# Minibinder design against a Roseateles family 1 glycosyl transferase

Target, glycosyl transferase family 1 from Roseateles: MKVCLVQYNPFYPKVGILDAYNEVVESYHWGFAALGHQVDRRMNHFDPEAVNIVFGFQIPLQLGLIDSFPENTIFFNMERYAGQNLAGTAAEYVARKYWLWDYAEGNVATWNALQPRRPAFYAKTAYAPNLEKVPAAVEQDIDVLYYGNITPDRSESLHKIAALRRDLTGLSVMTLCNVWGKQRDEFIARSKVVVNFSRGNLFEIVRVSYLMANRKAVVCDYTEELEIEPDLHGVLRFVKTPDILATCQALVEDDAARAAYAQAGYDAIKKRDIRDVIAKAFA

Starting minibinder: MRRFEDVLAEELRESSGLFIVIDYDGRRKRDRIFVYDDESGEFVLRAVLREVEPGIVEIVSRLR

Predicted complex (target, then binder):
């Protein structure tokens, strides 16, 4: 079939969070092409002759465009909705009008509680070979890296970033606020260990899967509410926030253990084939 | 003397969506804060902080 992968980012660079999703779109571009579909990618407009997959509906809603898409349009949600009461909201309207794909099972359950005409599809975060974009670094001069979309109102994230600096061992710690793409990948290449902070009850699988696909050692925090899929739980380090730096230090100080840990993560994520996700959606 | 997270929040507000890199050196107990300069295409030094107690910093210098 003919597919168009669509992003809306008319406020770039003021809307840096959309750059965080580029790797998801790239994985689907590869996956659709590998399955023999005609696939195109567009920014800020759709193809009326294709099945359009729009990554995020929030900006199209804000722009007043939501009703202008073909009926067969798919919206891929990547924002938090799990457990929310959506009755009477614009999100409910989108969920009833269009087919939703979603990266989080908790979001899918929330969508399906609305009893839409077409049940939301769990688009399991998966591997594609074009995600292996982090350059090989000759010198890794950063002990611990954290990166993400960070705003002054995210007090939990700011507190967790501050906690990385309570270190009696003298680690070099680097934090990237809203740095994405090639520049982010160069910092990832220079780092020995990357830290992932969860956001409430949703695991940041998009960031973690990208790191795993690039053989990076990633240390994750967790909460009692966080659900982790068994294939990831068996290979990733999940620790309480106060223990993150000690765990990172152990991996920083042991090249062989760090390499083996990173390889196990790569082997696990590589089993998640994006082509299987696409085939399941259209089966 | 200020909490680190309060200094970071202030820099995020003042950067107006610009990209920030924070380089913490645990041996020197020093932060260097870099902000992306779209004219040069490079991250440039904005501020140097000294950690005086865990999580508490003083601003050593600040550049515009």

All structures and binding outcomes here were predicted by computer, and none was measured.

1. Relative to the starting design, E5D+G26P was predicted to make a much poorer binder. The shorter D5 left target L158 and only grazed H159 and A162. Binder G26 had formed a backbone hydrogen bond with target L171; P26, which has no amide hydrogen to donate, merely rested against G170, L171 and S172. Binder Y24 also lost its hydrogen bond to the backbone of target R165. The starting design remained the current lead.

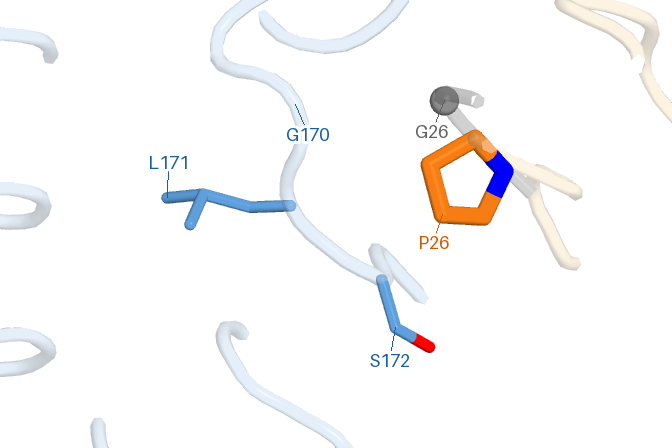
G26P beside target G170, L171 and S172, with the old side chain in gray, the new one in orange and target residues in blue. Here and below, any dashes link polar atoms that lie close in one sampled model; a bond that most other predictions lack is treated as absent in the text.

2. Predicted binding strength for Y24E+V57S was far lower than for the current lead. Binder Y24, in the first strand, had lain against target R165 and V173 and hydrogen-bonded to the backbone of both, whereas V57 had only brushed R165. The candidate could not be placed reliably on the target. Losing the ring was a plausible cause, though V57S may have contributed.

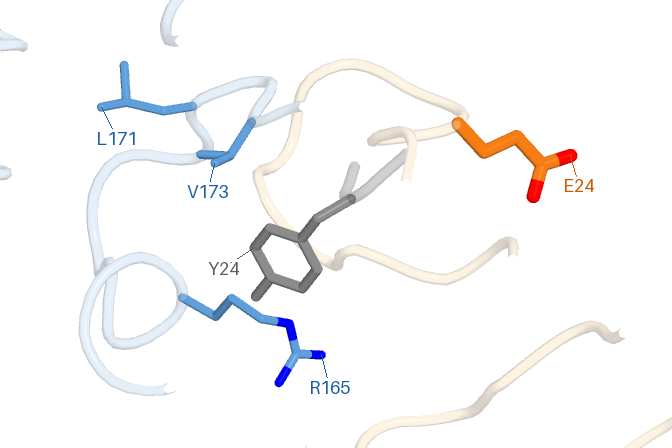
Y24E laid onto the earlier design's pose, near target R165, L171 and V173.

3. With R13Q+D23I, the complex was predicted to form less readily. Binder Q13 still met target P152, and I23 met M174, as the old residues had. A hydrophobic side chain beside methionine might seem favorable, but it gained no new partner, and neighboring Y24 lost its bond to the target R165 backbone. The contacts at the mutated positions did not explain the decline.

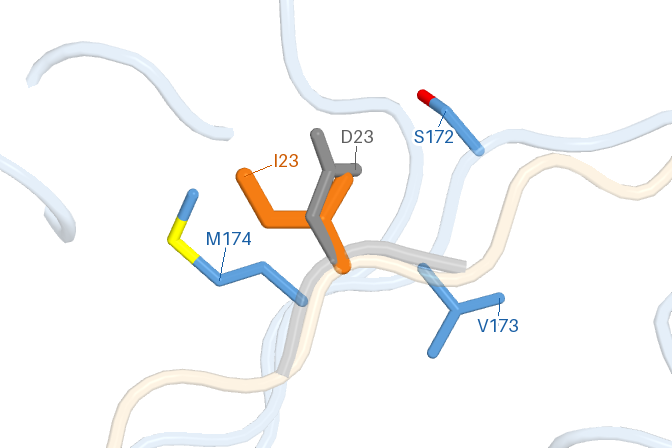
D23I beside target S172, V173 and M174.

4. Benchmarked against the current lead, V21Y+V57Q ranked far lower for predicted binding. Binder V21, in the first strand, had sat against a hydrophobic patch of target M174, L176 and F187. Y21 kept only L176, suggesting that a long ring with a polar tip fitted poorly there. Q57 remained marginal to target R165. The binder also lost the Y24 bond to R165 and its contacts with target G170 and V179.

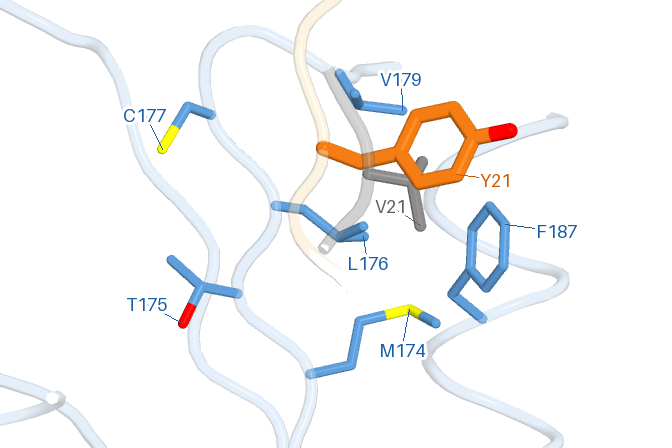
V21Y among target M174, L176, V179 and F187.

5. According to the model, A9M+Y24V probably bound much worse than the current lead. M9, in the binder's helix, touched target P152 just as alanine had. V24 kept the backbone pairing with target V173 and still touched R165, but had no side-chain donor for the R165 backbone. Binder L12 also came away from target I150 and T151, so the damage may have involved both helix and strand.

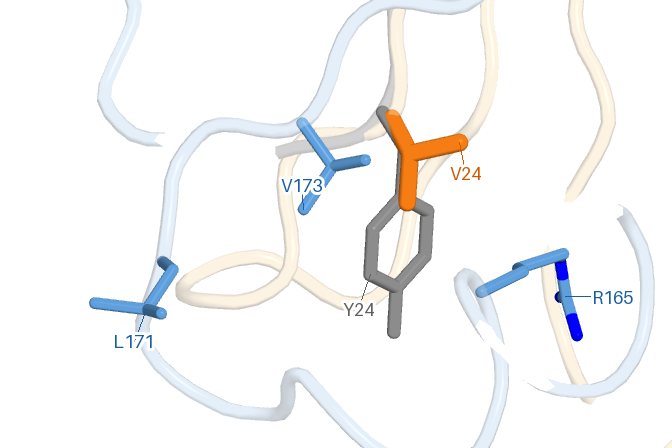
Y24V near target R165, L171 and V173.

6. Y24W+F43H was predicted to make a poorer binder than the current lead. W24 reproduced the tyrosine's interactions, including the hydrogen bond to the target R165 backbone. In the binder's third strand, F43 had leaned on target V179, while the more polar H43 only skimmed V179 and Q183. Contacts with target T151 and G170 also disappeared. Preserving the bond at position 24 was therefore not enough.

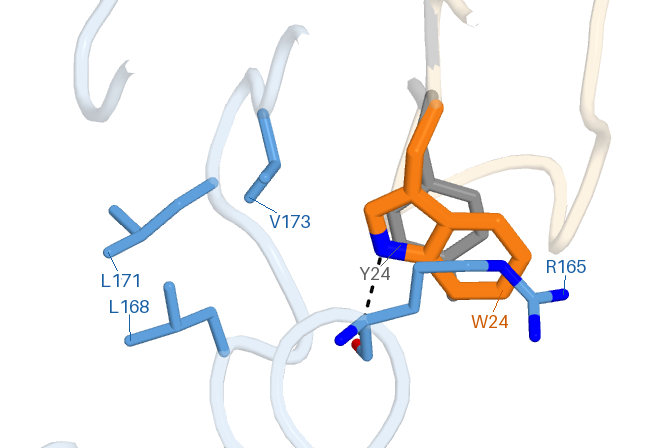
Y24W beside target R165, L168, L171 and V173.

7. Computed binding strength for L12F+Y24F was lower than for the current lead. Binder F12 retained leucine's contacts with target I150, T151 and P152 and added C177. F24 reached target I161 but lacked the hydroxyl that had bonded to the R165 backbone. A new salt bridge joined binder R27 to target D143, while binder R13 and I22 lost side-chain contacts. The missing hydrogen bond may have outweighed the gains.

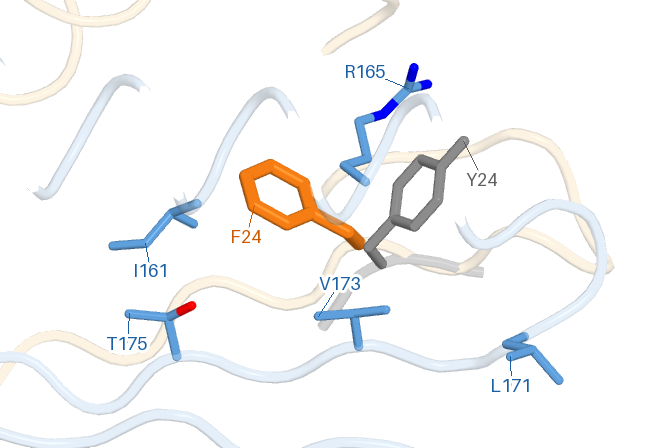
Y24F among target I161, R165, L171, V173 and T175.

8. With L12Y+D25N, the modelled complex formed less readily. Binder Y12 touched only target I150, giving up T151 and P152, and N25 was as peripheral as D25 had been. Further along the helix, binder E5 and A9 lost target L158 and P152, while Y24 switched its hydrogen bond from target R165 to T169. Since phenylalanine had kept the contacts at position 12, the added hydroxyl may have unsettled the helix.

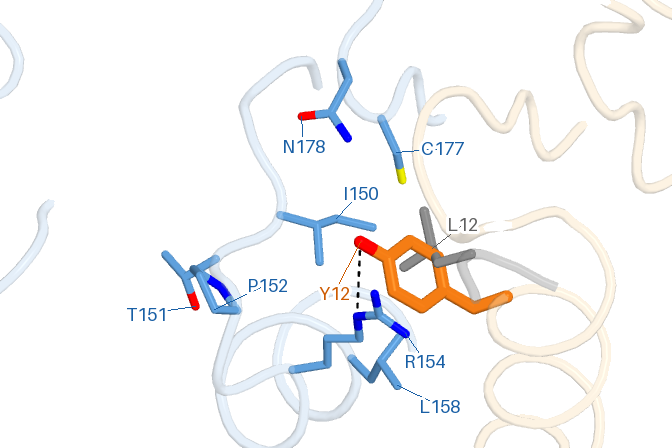
L12Y near target I150, T151, P152 and L158.

9. Against the current lead, F4H+A9I ranked much lower for predicted binding. Binder F4 had covered target A162 and R165, and A9 had sat against P152. Neither replacement held a stable contact, the binder shifted, and E5 and L8 lost their hold on target L158. A more polar ring and a bulkier, β-branched side chain could each have unseated the helix.

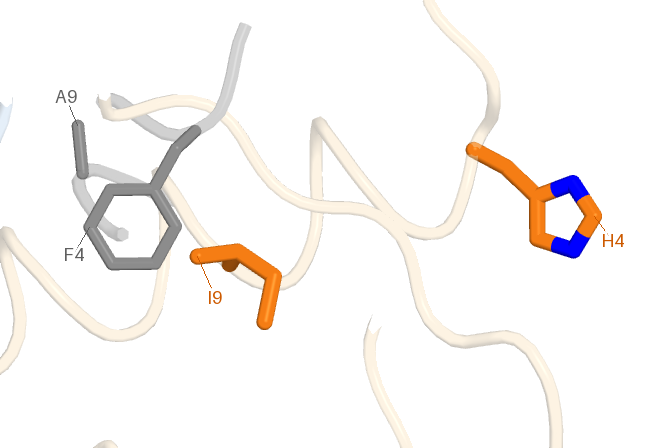
F4H+A9I with the old binder laid onto the new pose, where no target residue is close enough to be drawn.

10. I22L+R27L probably bound worse than the current lead, by the model's estimate. Binder L22 kept both the backbone bond and the side-chain contact with target T175, and L27 still touched G170. Only the contact between binder L12 and target T151 vanished, which did little to explain the result. Leucine's weaker preference for strands, or the loss of charge in the loop, may have mattered.

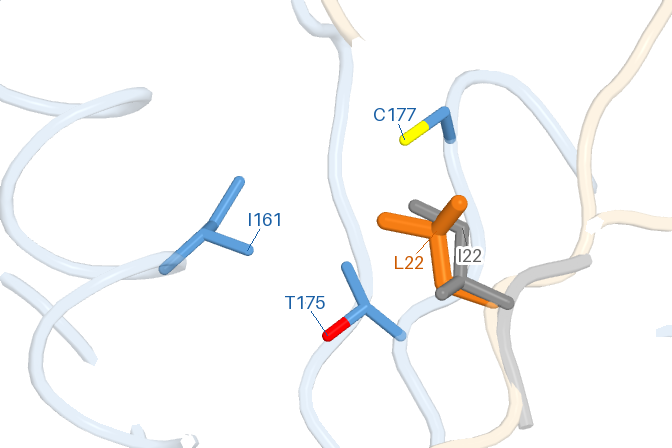
I22L beside target I161, T175 and C177.

11. Relative to the current lead, L8F+Y36D was predicted to make a far poorer binder. F8, in the binder's helix, kept target L158 and I161 and added C177, while D36 lost tyrosine's faint contact with Q183. Binder F43 gained target Q183 and F187, but the Y24 bond to R165 and contacts with T151 and G170 were lost. The larger ring may have pushed its neighbors out of position.

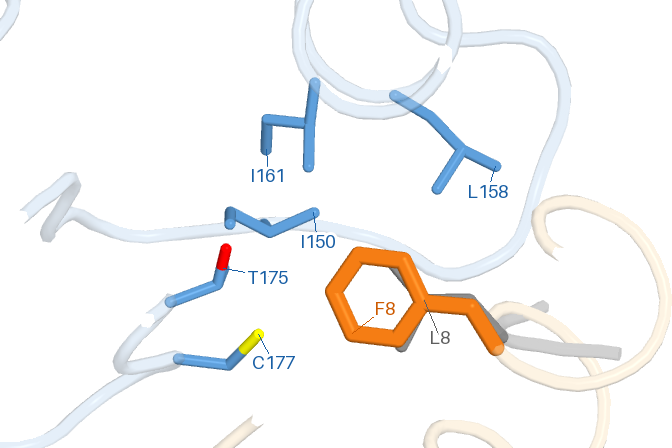
L8F among target I150, L158, I161, T175 and C177.

12. Predicted binding strength for L8F+F43N was far below that of the current lead. The model found no dependable arrangement for the complex. Binder L8 and F43 had supplied hydrophobic contacts to separate areas, target L158 and I161 for the former and V179 for the latter. Both L8F candidates fared badly, which cast suspicion on that mutation without isolating it.

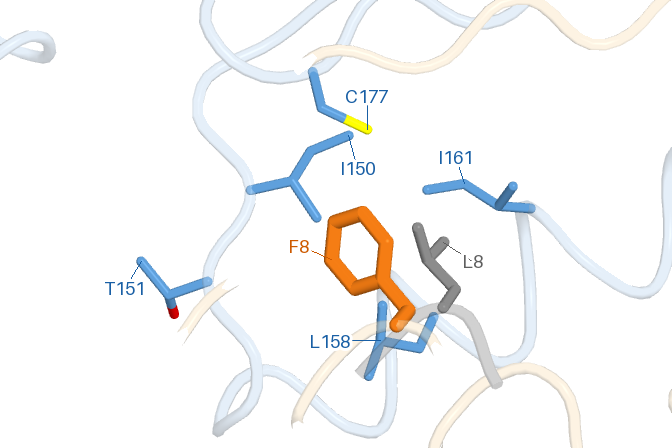
L8F laid onto the earlier design's pose, near target I150, L158, I161 and C177.

13. With G26N+V57Y, the complex was predicted to form much less readily. Again no trustworthy binding mode emerged. Binder G26 had bonded to the target L171 backbone, and the poor results with both proline and asparagine suggested that this loop relied on glycine's conformational freedom. However, every candidate that changed V57 also fell sharply, so that residue may have supported the binder's fold.

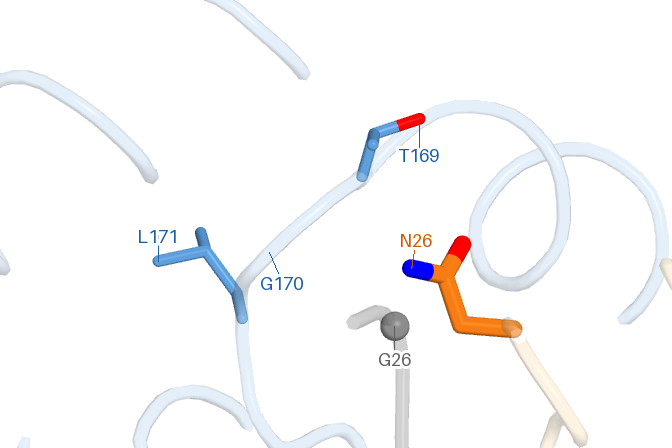
G26N near target T169, G170 and L171.

14. Benchmarked against the current lead, V21I+I22V ranked higher for predicted binding. Binder I21 kept target M174, L176 and F187, and its extra carbon may have filled that patch better without tyrosine's bulk. V22 lost side-chain contact with target T175 but kept the backbone bond, and both residues remained β-branched, which suits a strand. Binder F19 gained target V15, while contacts with I161 and T151 were lost. This candidate became the current lead.

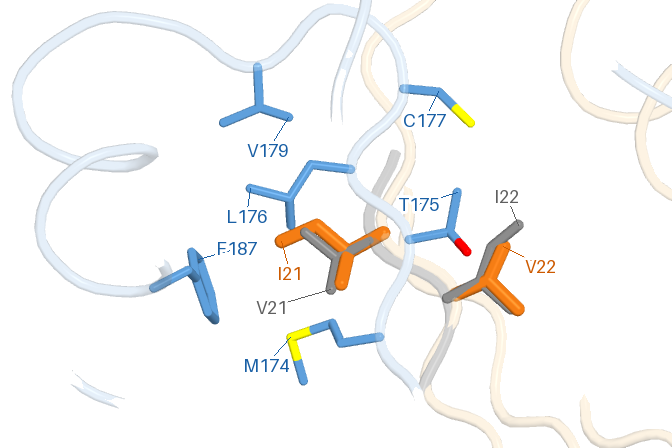
V21I+I22V alongside target M174, T175, L176, C177 and F187.

15. In the model, F19Y+F43K probably bound about as well as the current lead. Binder F19, in the loop before the first strand, had touched target V15, G16 and N178. Y19 instead met V179 and hydrogen-bonded to Q183. K43 gave up target V179, and binder L18 lost its backbone bond to N178. The tyrosine may have compensated by taking over the V179 contact. Neither mutation was kept.

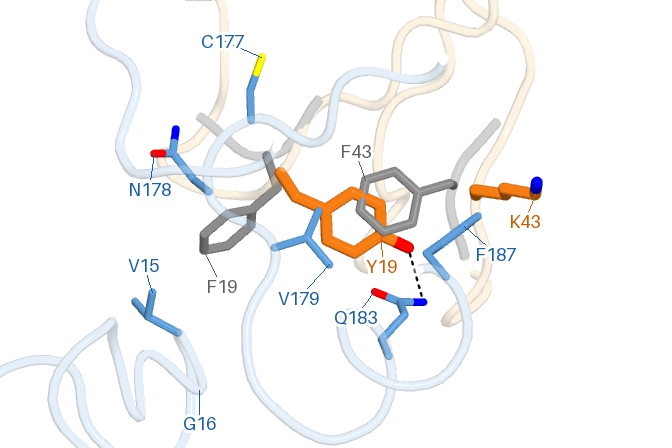
F19Y+F43K near target V15, N178, V179, Q183 and F187.

16. F19Y+V22G was predicted to make a poorer binder than the current lead. This time binder Y19 stayed by target V15 and N178, with no bond to Q183. G22 retained the backbone bond to target T175, but binder I20 lost side-chain contact with C177. Glycine favors strands poorly and may have loosened this one. The current lead was unchanged.

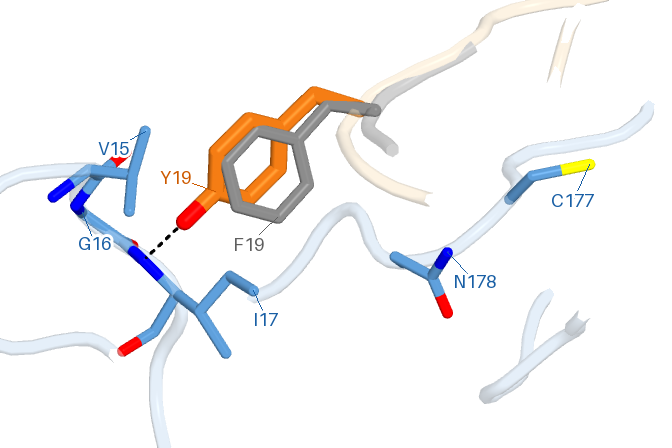
F19Y beside target V15, G16 and N178.

17. Computed binding strength for L18G+I20V was higher than for the current lead. Binder G18 kept the backbone bond to target N178, and V20 kept both its backbone bond and its side-chain contact with C177. Binder L12 now reached C177 too. The smaller side chains may have let the helix settle closer, though neither mutation was tested alone. Both were carried forward.

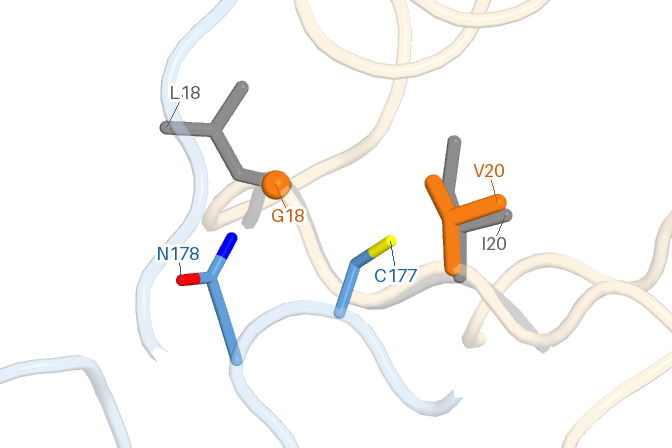
L18G+I20V beside target C177 and N178.

Candidate 17 was the best design overall, differing from the start by L18G+I20V+V21I+I22V, and its interface was predicted with confidence.

Final sequence: MRRFEDVLAEELRESSGGFVIVDYDGRRKRDRIFVYDDESGEFVLRAVLREVEPGIVEIVSRLR

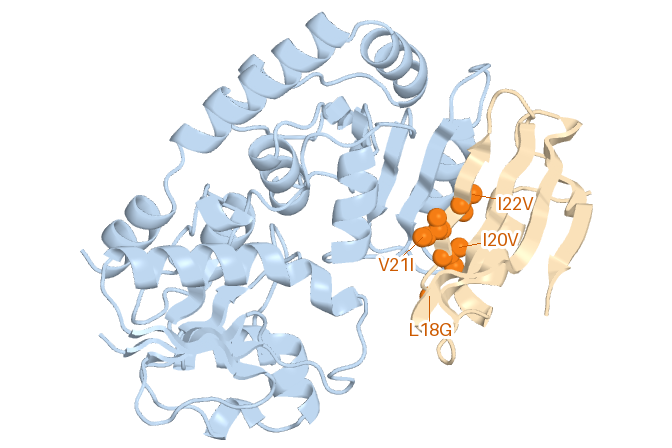
The whole final complex, with the target in pale blue, the binder in pale orange and side chains that differ from the start as orange spheres.

The predictions favored a binder that paired edge to edge with the target's strand, with backbone bonds from binder positions 18, 20, 22, 24 and 26 to target N178, C177, T175, V173 and L171, respectively. Compact β-branched residues suited positions 20 to 22, with isoleucine at 21 facing target M174, L176 and F187, and glycine suited the flanking loops at 18 and 26. Position 24 did best with tyrosine, whose ring lay against target R165 while its hydroxyl bonded to that residue's backbone. In the final model, acidic binder residues D31 and E51 also formed salt bridges with R165.

On the binder's helix, the predictions favored keeping F4 against target A162 and R165, leucines at 8 and 12 against L158, I150 and C177, and a small A9 against P152. Binder F19 and F43 covered target V15 and V179, though the polar pair Y19 and K43 was tolerated. The changes to avoid were larger aromatics at binder positions 8, 12 and 21, glycine at 22, and replacement of Y24, G26 or V57. Because mutations always came in pairs, these single-position preferences remained inferences.